# Mutating a Nanobody Against a Fatty Acid-Binding Protein

The target was fatty acid-binding protein homolog 4-like, from Branchiostoma.

Target sequence: MEKDANISQLTGRWRQDHSQNENYDEFLRENGLSWWIRKLVKLFKISPIEEYIVNGNQITYRQYTNQQRPSVDMTLTLGQPQNISMRGLGNFETVVSLDEYGRLVTRTKKASGEMVTTGRIDSQGQLELSILLPTGKTCRRVLKRVQ

Starting nanobody, numbered sequentially: EVQLVESGGGLVQPGGSLRLSCAASGRTSDFDVMAWFRQAPGQEREFVAGINWNTGSTLYADSVRGRFTNSRDNSKNTLYLQMNSLRAEDTAVYYCAANPIYFPLGSVVGANIDYWGQGTLVTVSS

This is the structural model for those sequences.
């Protein structure tokens, strides 16, 4: 029952809990953030609201930074490669899919390499993101549901 | 395009005060963090003060804590640095910097772009 409903449980708003990060600086560095940005992101515990909306085979992702208008707003179809162009990130290809356990798998290809993120709802109802970096290390981000 | 322009530098005696401004123009609503840095001749750029643009929370380098105050005016898209009790060691070119932060799909982090101003000179001398 719980593993069968896993992806629909993604729907909602989430905020990162920095106390549960693992390999977070390497994640930031592998994404090309300069040293001062990485320092401030960690010290300020930058945690925008990240919203997922699951509707059939479509997933909408939105990000809010204390404003009504989302700073990120994208809709993806499971299994379909999509090219995303974002200011500051350039162009990247992403594919969202489900694995055999119903976990959300996001593959992102950039010139610098590929990152593979596996997302699941843990036993405490938190969103756990396991991000396999091009270096072979795994970053762990944990997000708590918010209103 | 985003542009940052620092102003308010000048010559001041030890113990004096100056207020620096960093006026942001262009697409500014996406910033998550802004910061002040300084660079004295022959030295590397040094962090001075940072601000979470959205919450107003501030962080200061130990060398300026208690003397400098970082603040913002959202209506003018301007970051301020109030510098009090200035010392000769505070002599430097002061830069402001800004950056947006994105987590698309919770996994990819923006931004490879740091926005920097051209700097404003502060000289503390008798």
């Amino acid at each position: 029952m719980e593993k069968d409903a896993n992806i629909s449980q993604l729907t909602g708003r989430w905020r990162q809990d920095h106390s549960q990060n693992e390999n977070y600086d390497e994640f930031l560095r592998e994404n090309g953030l300069s040293w001062w940005i990485r320092k401030l992101v960690k010290l300020f515990k930058i945690s925008p609201i990240e919203e997922y909306i699951v509707n059939g085979n479509q997933i909408t992702y939105r990000q809010y930074t204390n404003q009504q208008r989302p700073s990120v707003d994208m809709t993806l179809t499971l299994g379909q490669p999509q090219n995303i162009s974002m200011r500051g990130l350039g162009n990247f290809e992403t594919v969202v899919s489900l694995d055999e356990y119903g976990r959300l798998v996001t593959r992102t290809k950039k010139a610098s390499g590929e990152m593979v993120t596996t997302g699941r709802i843990d036993s405490q109802g938190q969103l756990e993101l396991s991000i396999l970096l091009p270096t072979g290390k795994t970053c762990r981000r944990v997000l708590k549901r918010v209103q | 395009e985003v542009q940052l322009v620092e102003s308010g530098g000048g010559l001041v005696q030890p113990g004096g005060s100056l207020r620096l401004s960093c006026a942001a123009s262009g697409r500014t609503s996406d910033f998550d963090v802004m910061a002040w840095f300084r660079q004295a001749p022959g030295q590397e750029r040094e962090f001075v003060a940072g601000i979470n643009w959205n919450t107003g929370s501030t962080l200061y380098a130990d060398s300026v804590r208690g003397r400098f105050t970082n603040s913002r005016d959202n209506s003018k898209n301007t970051l301020y640095l109030q510098m009090n009790s200035l010392r000769a060691e505070d002599t430097a070119v002061y830069y402001c910097a800004a950056n947006p932060i994105y987590f698309p799909l919770g996994s990819v982090v923006g931004a490879n772009i740091d926005y920097w101003g051209q700097g404003t000179l502060v000289t503390v001398s008798s």

All structures and binding outcomes here came from computation, and none was measured.

## Trial 1

The nanobody received asparagine in place of Phe103 and isoleucine in place of Tyr115, both in CDR3. Phe103 had packed against the target's Phe27, Pro48 and Arg141, while Tyr115 had hydrogen-bonded to target Arg87.

The pair was predicted to impair binding. Asn103 kept the backbone hydrogen bonds to target Tyr61 and Gln63 and added a bond to Glu50, but the ring's packing vanished, and Ile115 made no lasting contact. Either loss could have been responsible.

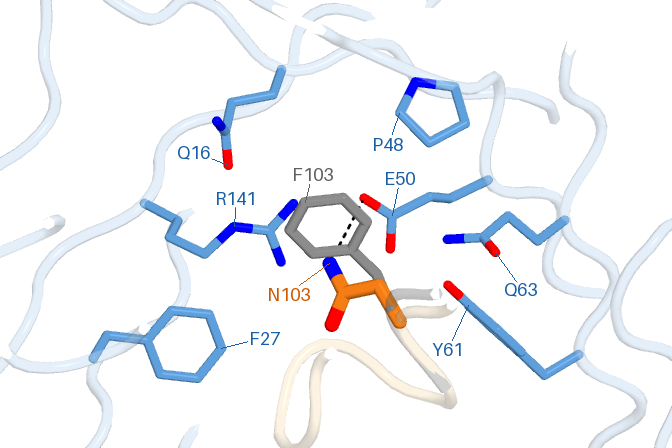
Asparagine in place of Phe103 near target Phe27, Pro48, Glu50 and Arg141, with the old side chain gray, the new one orange and target residues blue. In every panel, a dashed line is a polar contact in that particular model; the text counts only contacts that most of the models share.

## Trial 2

Leucine in place of Asn54 (CDR2) was combined with glycine in place of Tyr102 (CDR3). Asn54 had rested against target Asn66, and Tyr102 against Ser71, Val72 and Met86.

This variant underperformed the starting design in silico. Leu54 still met Asn66, whereas Gly102 only grazed target Gln63 and Leu89. Losing the ring and loosening the loop were plausible causes, although neither mutation was tested alone.

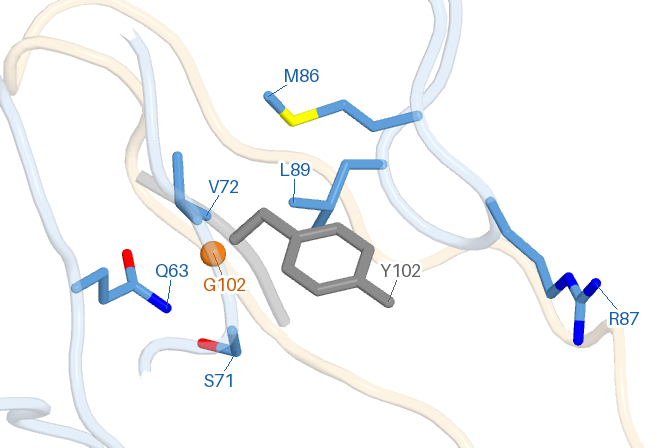
Glycine in place of Tyr102, with target Ser71, Val72 and Met86.

## Trial 3

Serine went in place of Ala35, a CDR1 residue that had packed against Trp36 on a target helix.

The mutation was computed to be favorable, and the variant became the running best. Ser35 only brushed Trp36, and the nanobody's Val33 lost its packing with target Phe44 and Ile46, so the contacts did not explain the gain.

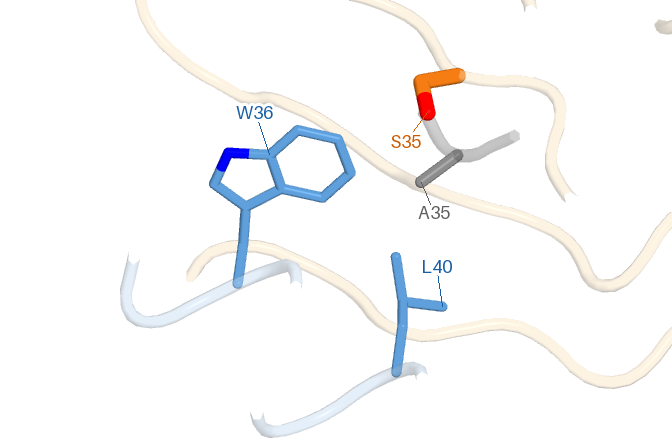
Serine in place of Ala35, with target Trp36 and Leu40.

## Trial 4

The Ser35 design was given tryptophan in place of Phe103, whose ring had lain against target Pro48 and Arg141.

The result was a far poorer predicted binder. Trp103 retained Pro48 and the backbone bonds but left Arg141 for target Val41 and Ile46, which the nanobody's Ile101 stopped touching. The larger ring probably crowded its neighbor out of a useful hydrophobic site.

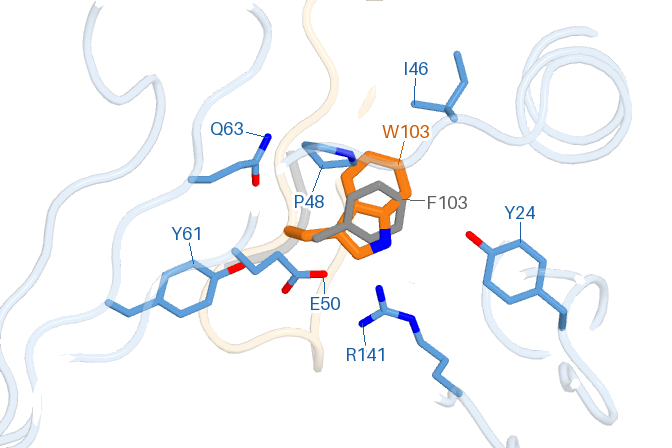
Tryptophan in place of Phe103, with target Ile46, Pro48 and Arg141.

## Trial 5

This trial put isoleucine in place of Phe31, a CDR1 residue that had only skimmed target Thr65.

Predicted binding was essentially unchanged, and the mutation was not kept. Ile31 had no persistent target contact, suggesting that this position contributed little to the interface with either side chain.

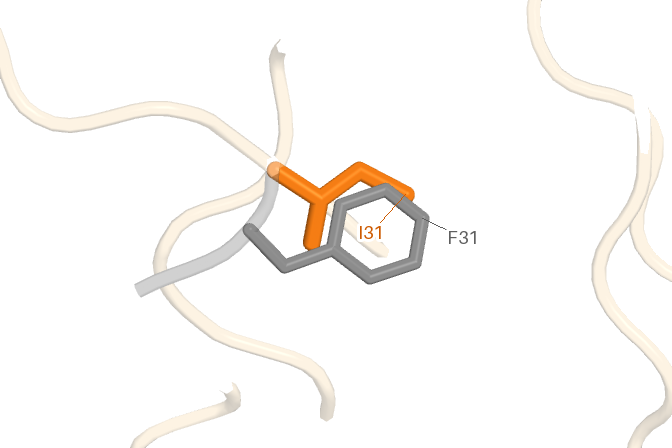
Isoleucine in place of Phe31, with no target residue near enough to show.

## Trial 6

Leucine was tried in place of Ile101 in CDR3. The isoleucine had nestled against target Ile37, Val41 and Ile46, with a backbone hydrogen bond to Gln63.

The mutation was computed to be unfavorable. Leu101 preserved those contacts except for Ile37, and the backbone bond between nanobody Asn112 and target Gly88 disappeared. Since the two side chains are isomers, the position of the branch probably mattered more than hydrophobicity.

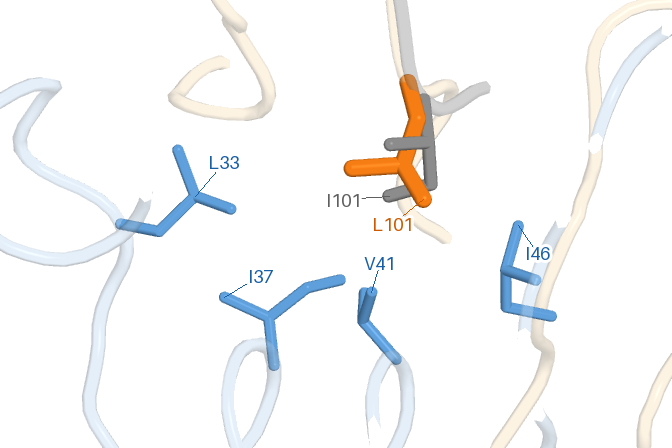
Leucine in place of Ile101, with target Ile37, Val41 and Ile46.

## Trial 7

CDR1 received proline in place of Asp30, which had formed a salt bridge with target Arg69.

The variant underperformed the running best in silico. Pro30 made only glancing contact with target Thr65 and Gln67. Removing the negative charge was the likely cost, although proline might also have constrained the loop.

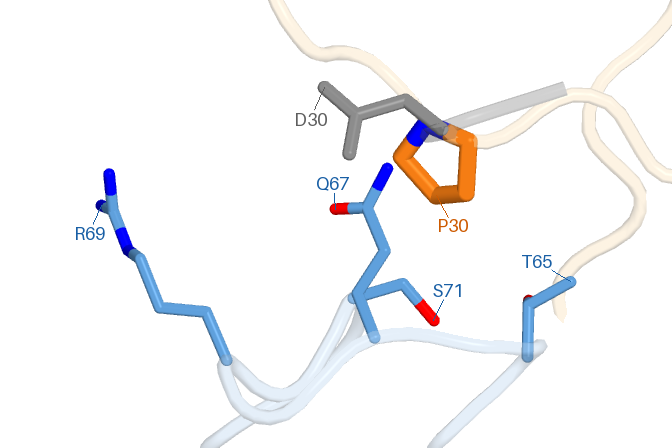
Proline in place of Asp30, with target Thr65, Gln67 and Arg69.

## Trial 8

Tyrosine was introduced in place of Asp32, a CDR1 residue at the fringe of target Thr65.

This mutation was predicted to impair binding, even though Tyr32 packed against target Ile46, Pro48 and Thr65. The added contacts did not account for the result; perhaps the ring was too bulky for a surface already shared by the nanobody's Ile101 and Phe103.

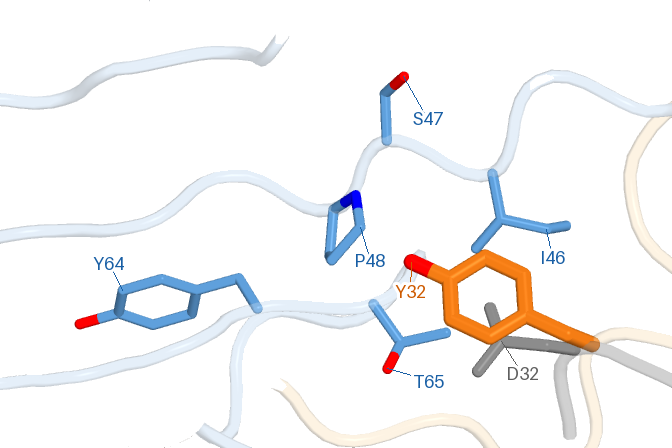
Tyrosine in place of Asp32, with target Ile46, Pro48 and Thr65.

## Trial 9

Glycine in place of Tyr102 was paired with threonine in place of Val108, both in CDR3. Tyr102 had leaned on target Ser71 and Val72, and Val108 on target Thr108.

Together they were computed to be strongly unfavorable. The new threonine kept valine's contact and hydrogen-bonded to target Asn31 and Lys110, but Gly102 made only faint contacts, and nanobody Pro104 lost target Met86. As in trial 2, suspicion fell on the missing ring, though threonine's share could not be separated.

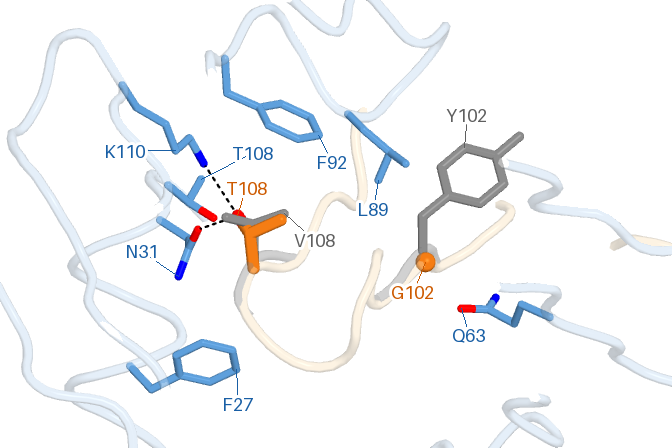
Threonine in place of Val108 and glycine in place of Tyr102, with target Asn31, Gln63, Leu89, Thr108 and Lys110.

## Trial 10

The mutations were leucine in place of Phe103 and glutamine in place of Val108. Phe103 had contacted target Pro48 and Arg141, and Val108 had contacted target Thr108.

The double mutant fell far short of the running best in silico. Leu103 held Pro48 but lost Arg141, while Gln108 stayed against Thr108 without gaining a hydrogen bond. Leucine might have lacked the flat face that suits an arginine, or glutamine might have been too long and polar.

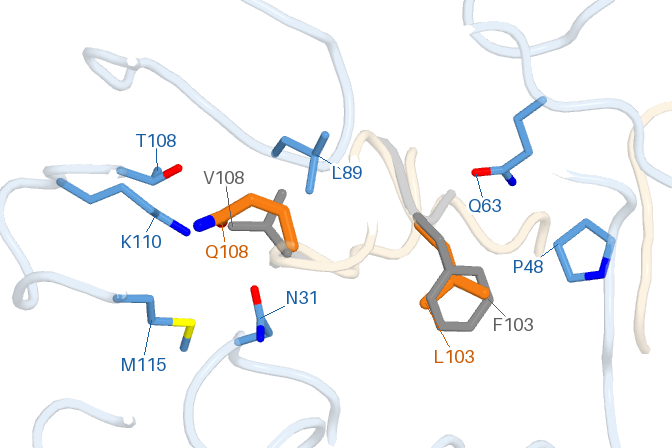
Leucine in place of Phe103 and glutamine in place of Val108, with target Pro48, Gln63 and Thr108.

## Trial 11

Serine was tested in place of Asp32, which had scarcely reached target Thr65.

The mutation was computed to be about neutral and was not adopted. Ser32 packed against target Ile46, while nanobody Leu59 lost target Lys39 and Leu40. Taken with trial 8, this suggested that position 32 tolerated a small side chain and did not need a charge.

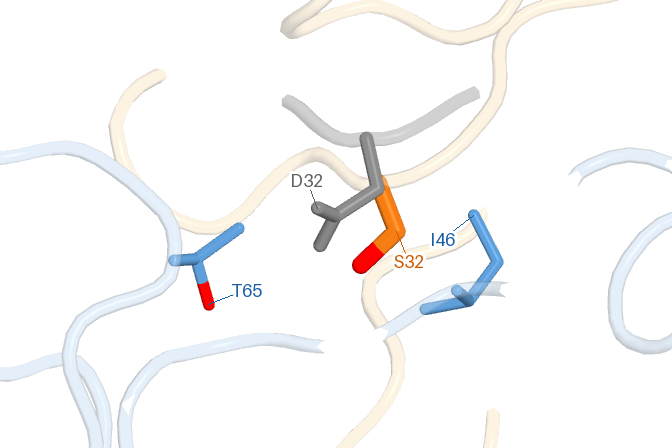
Serine in place of Asp32, with target Ile46 and Thr65.

## Trial 12

The nanobody received tyrosine in place of Val108, whose packing partner had been Thr108 on a target strand.

The variant was a poorer predicted binder. Tyr108 kept that partner and both packed against and hydrogen-bonded to target Lys110, but the backbone bond from nanobody Asn112 to target Gly88 was lost. Accommodating the ring might have shifted CDR3, making compact valine the better fit.

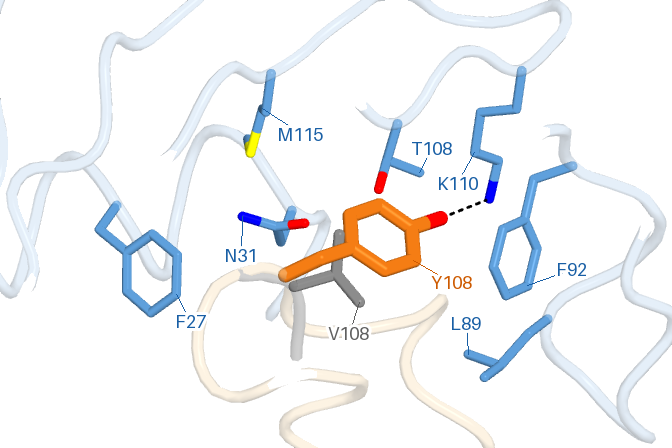
Tyrosine in place of Val108, with target Thr108 and Lys110.

## Trial 13

Methionine went in place of Ile101, which had sat against target Ile37, Val41 and Ile46.

This was predicted to impair binding severely. Met101 retained only Val41 and the backbone bond to target Gln63, and nanobody Pro104 slipped away from target Met86. A flexible, unbranched chain apparently filled this hydrophobic patch less well than isoleucine.

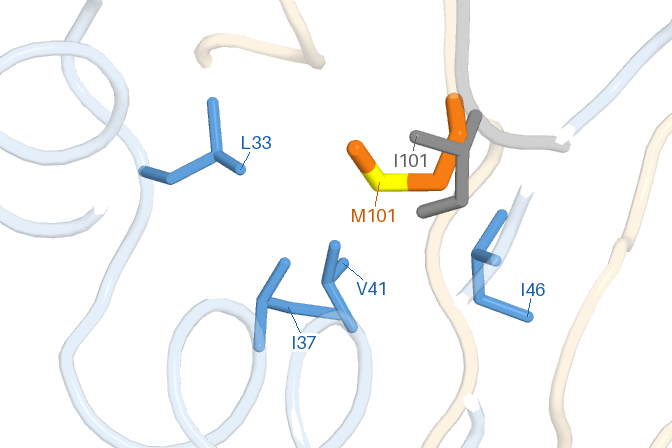
Methionine in place of Ile101, with target Ile37, Val41 and Ile46.

## Trial 14

CDR3 received valine in place of Pro104 and aspartate in place of Asn112. Pro104 had packed against target Met86 and Leu89, and Asn112 had made a backbone hydrogen bond with target Gly88.

The combination was computed to be unfavorable. Val104 met target Val72, Met74 and Phe92 instead, and Asp112 traded the backbone bond for a salt bridge with target Arg87. Losing proline's rigidity or that bond might have outweighed the new contacts.

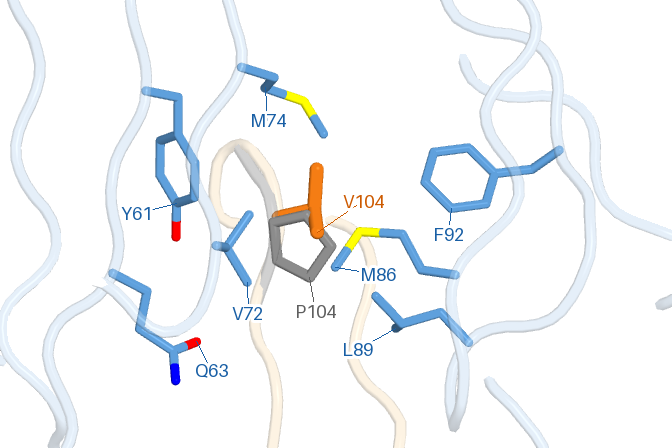
Valine in place of Pro104, with target Val72, Met74, Met86, Leu89 and Phe92.

## Trial 15

Serine was put in place of Asp30, the salt-bridge partner of target Arg69.

It underperformed in silico. Ser30 lay only loosely against target Thr65, Asn66 and Ser71. Because serine lacks proline's backbone restrictions, the lost charge became the simplest explanation for both this trial and trial 7.

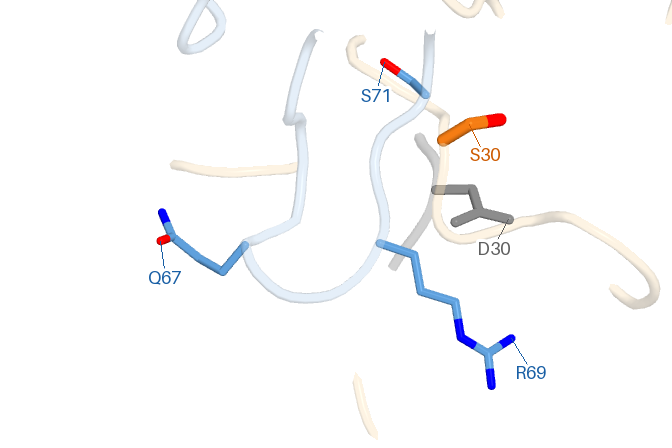
Serine in place of Asp30, with target Gln67, Arg69 and Ser71.

## Trial 16

Isoleucine in place of Val33 (CDR1) was combined with glycine in place of Ser107 (CDR3). Val33 had just grazed target Leu40, and Ser107 had hydrogen-bonded to target Thr117.

The pair was predicted to improve binding, and both mutations joined Ser35 in the running best. Ile33 packed against target Leu40, Val41, Phe44 and Ile46, while Gly107 gave up the hydrogen bond and kept only light contacts. Fuller hydrophobic packing was a plausible cause, but glycine might also have eased the loop's fit.

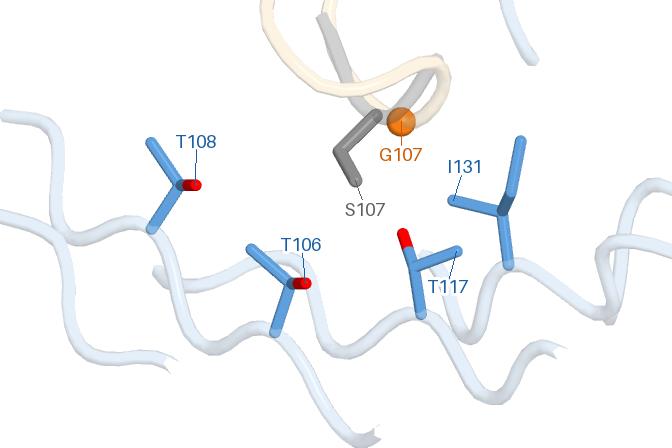
Glycine in place of Ser107, with target Thr108, Thr117 and Ile131.

## Trial 17

The updated design received leucine in place of Ile101, which had packed against target Val41 and Ile46.

As in trial 6, the variant was a poorer predicted binder. Leu101 kept both contacts and added target Leu33, so lost packing could not explain the outcome. Isoleucine's branch next to the backbone might have helped hold the loop in shape.

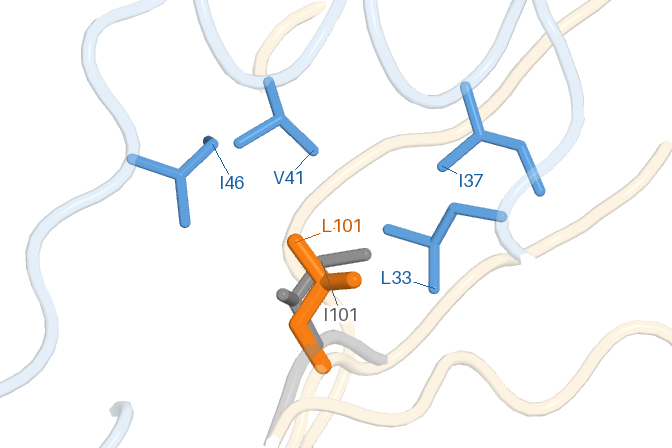
Leucine in place of Ile101, with target Leu33, Val41 and Ile46.

## Trial 18

Threonine was tried in place of Val109 in CDR3. The valine had touched target Phe27, Leu28, Asn31 and Leu33, with a backbone hydrogen bond to Asn31.

The variant performed about as well as the running best in silico and was not kept. Thr109 preserved those contacts except for Leu33, probably because it closely matches valine in shape.

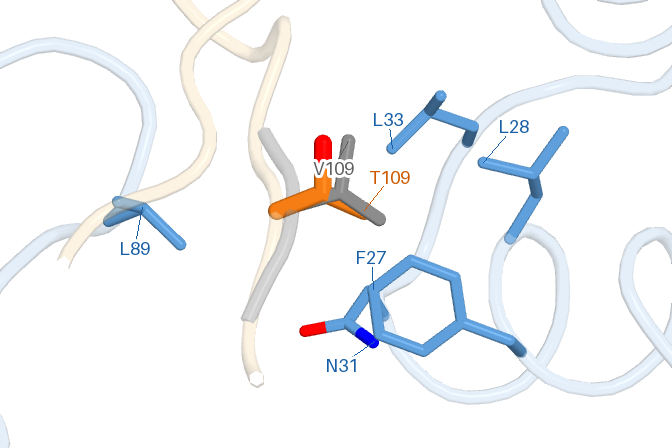
Threonine in place of Val109, with target Phe27, Leu28, Asn31 and Leu33.

## What the predictions favored

The best design overall came from trial 16 and outperformed the start in silico, with a confidently modelled interface. It carried isoleucine in place of Val33, serine in place of Ala35 and glycine in place of Ser107.

Final sequence: EVQLVESGGGLVQPGGSLRLSCAASGRTSDFDIMSWFRQAPGQEREFVAGINWNTGSTLYADSVRGRFTNSRDNSKNTLYLQMNSLRAEDTAVYYCAANPIYFPLGGVVGANIDYWGQGTLVTVSS

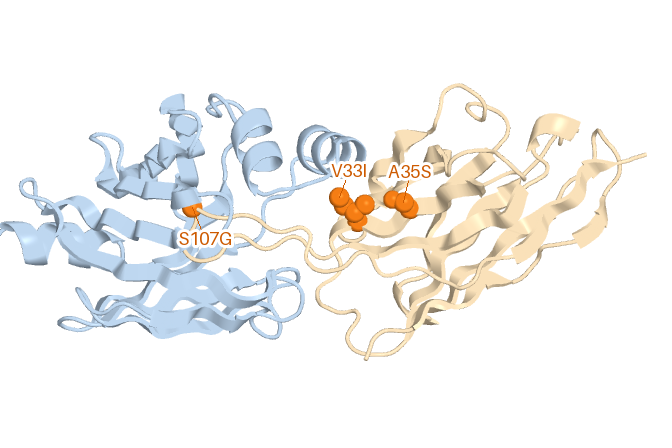
The final complex, with the target pale blue, the nanobody pale orange and the mutated side chains as orange spheres.

CDR3 carried most of the modelled interface, with backbone hydrogen bonds to target Asn31, Tyr52, Tyr61, Gln63 and Arg141. The predictions favored isoleucine at nanobody position 101, against target Val41 and Ile46, and phenylalanine at 103, against Phe27, Pro48 and Arg141. They also supported keeping Tyr102 and Pro104 beside target Met86, though these were changed only in pairs. Compact side chains suited positions 108 and 109, and Leu105, never varied, packed against the target's strands.

Outside CDR3, the best design set hydrophobic Ile33 against target Leu40, Val41 and Phe44, and serine was preferred to alanine at nanobody position 35. Aspartate was favored at 30, although its salt bridge with target Arg69 was absent from the final model.

The predictions argued against large rings at nanobody positions 32 and 108, tryptophan at 103, leucine or methionine at 101, and probably glycine at 102. Added contacts often accompanied poorer predicted binding, so side chains that preserved the fit of CDR3 appeared the safer choice.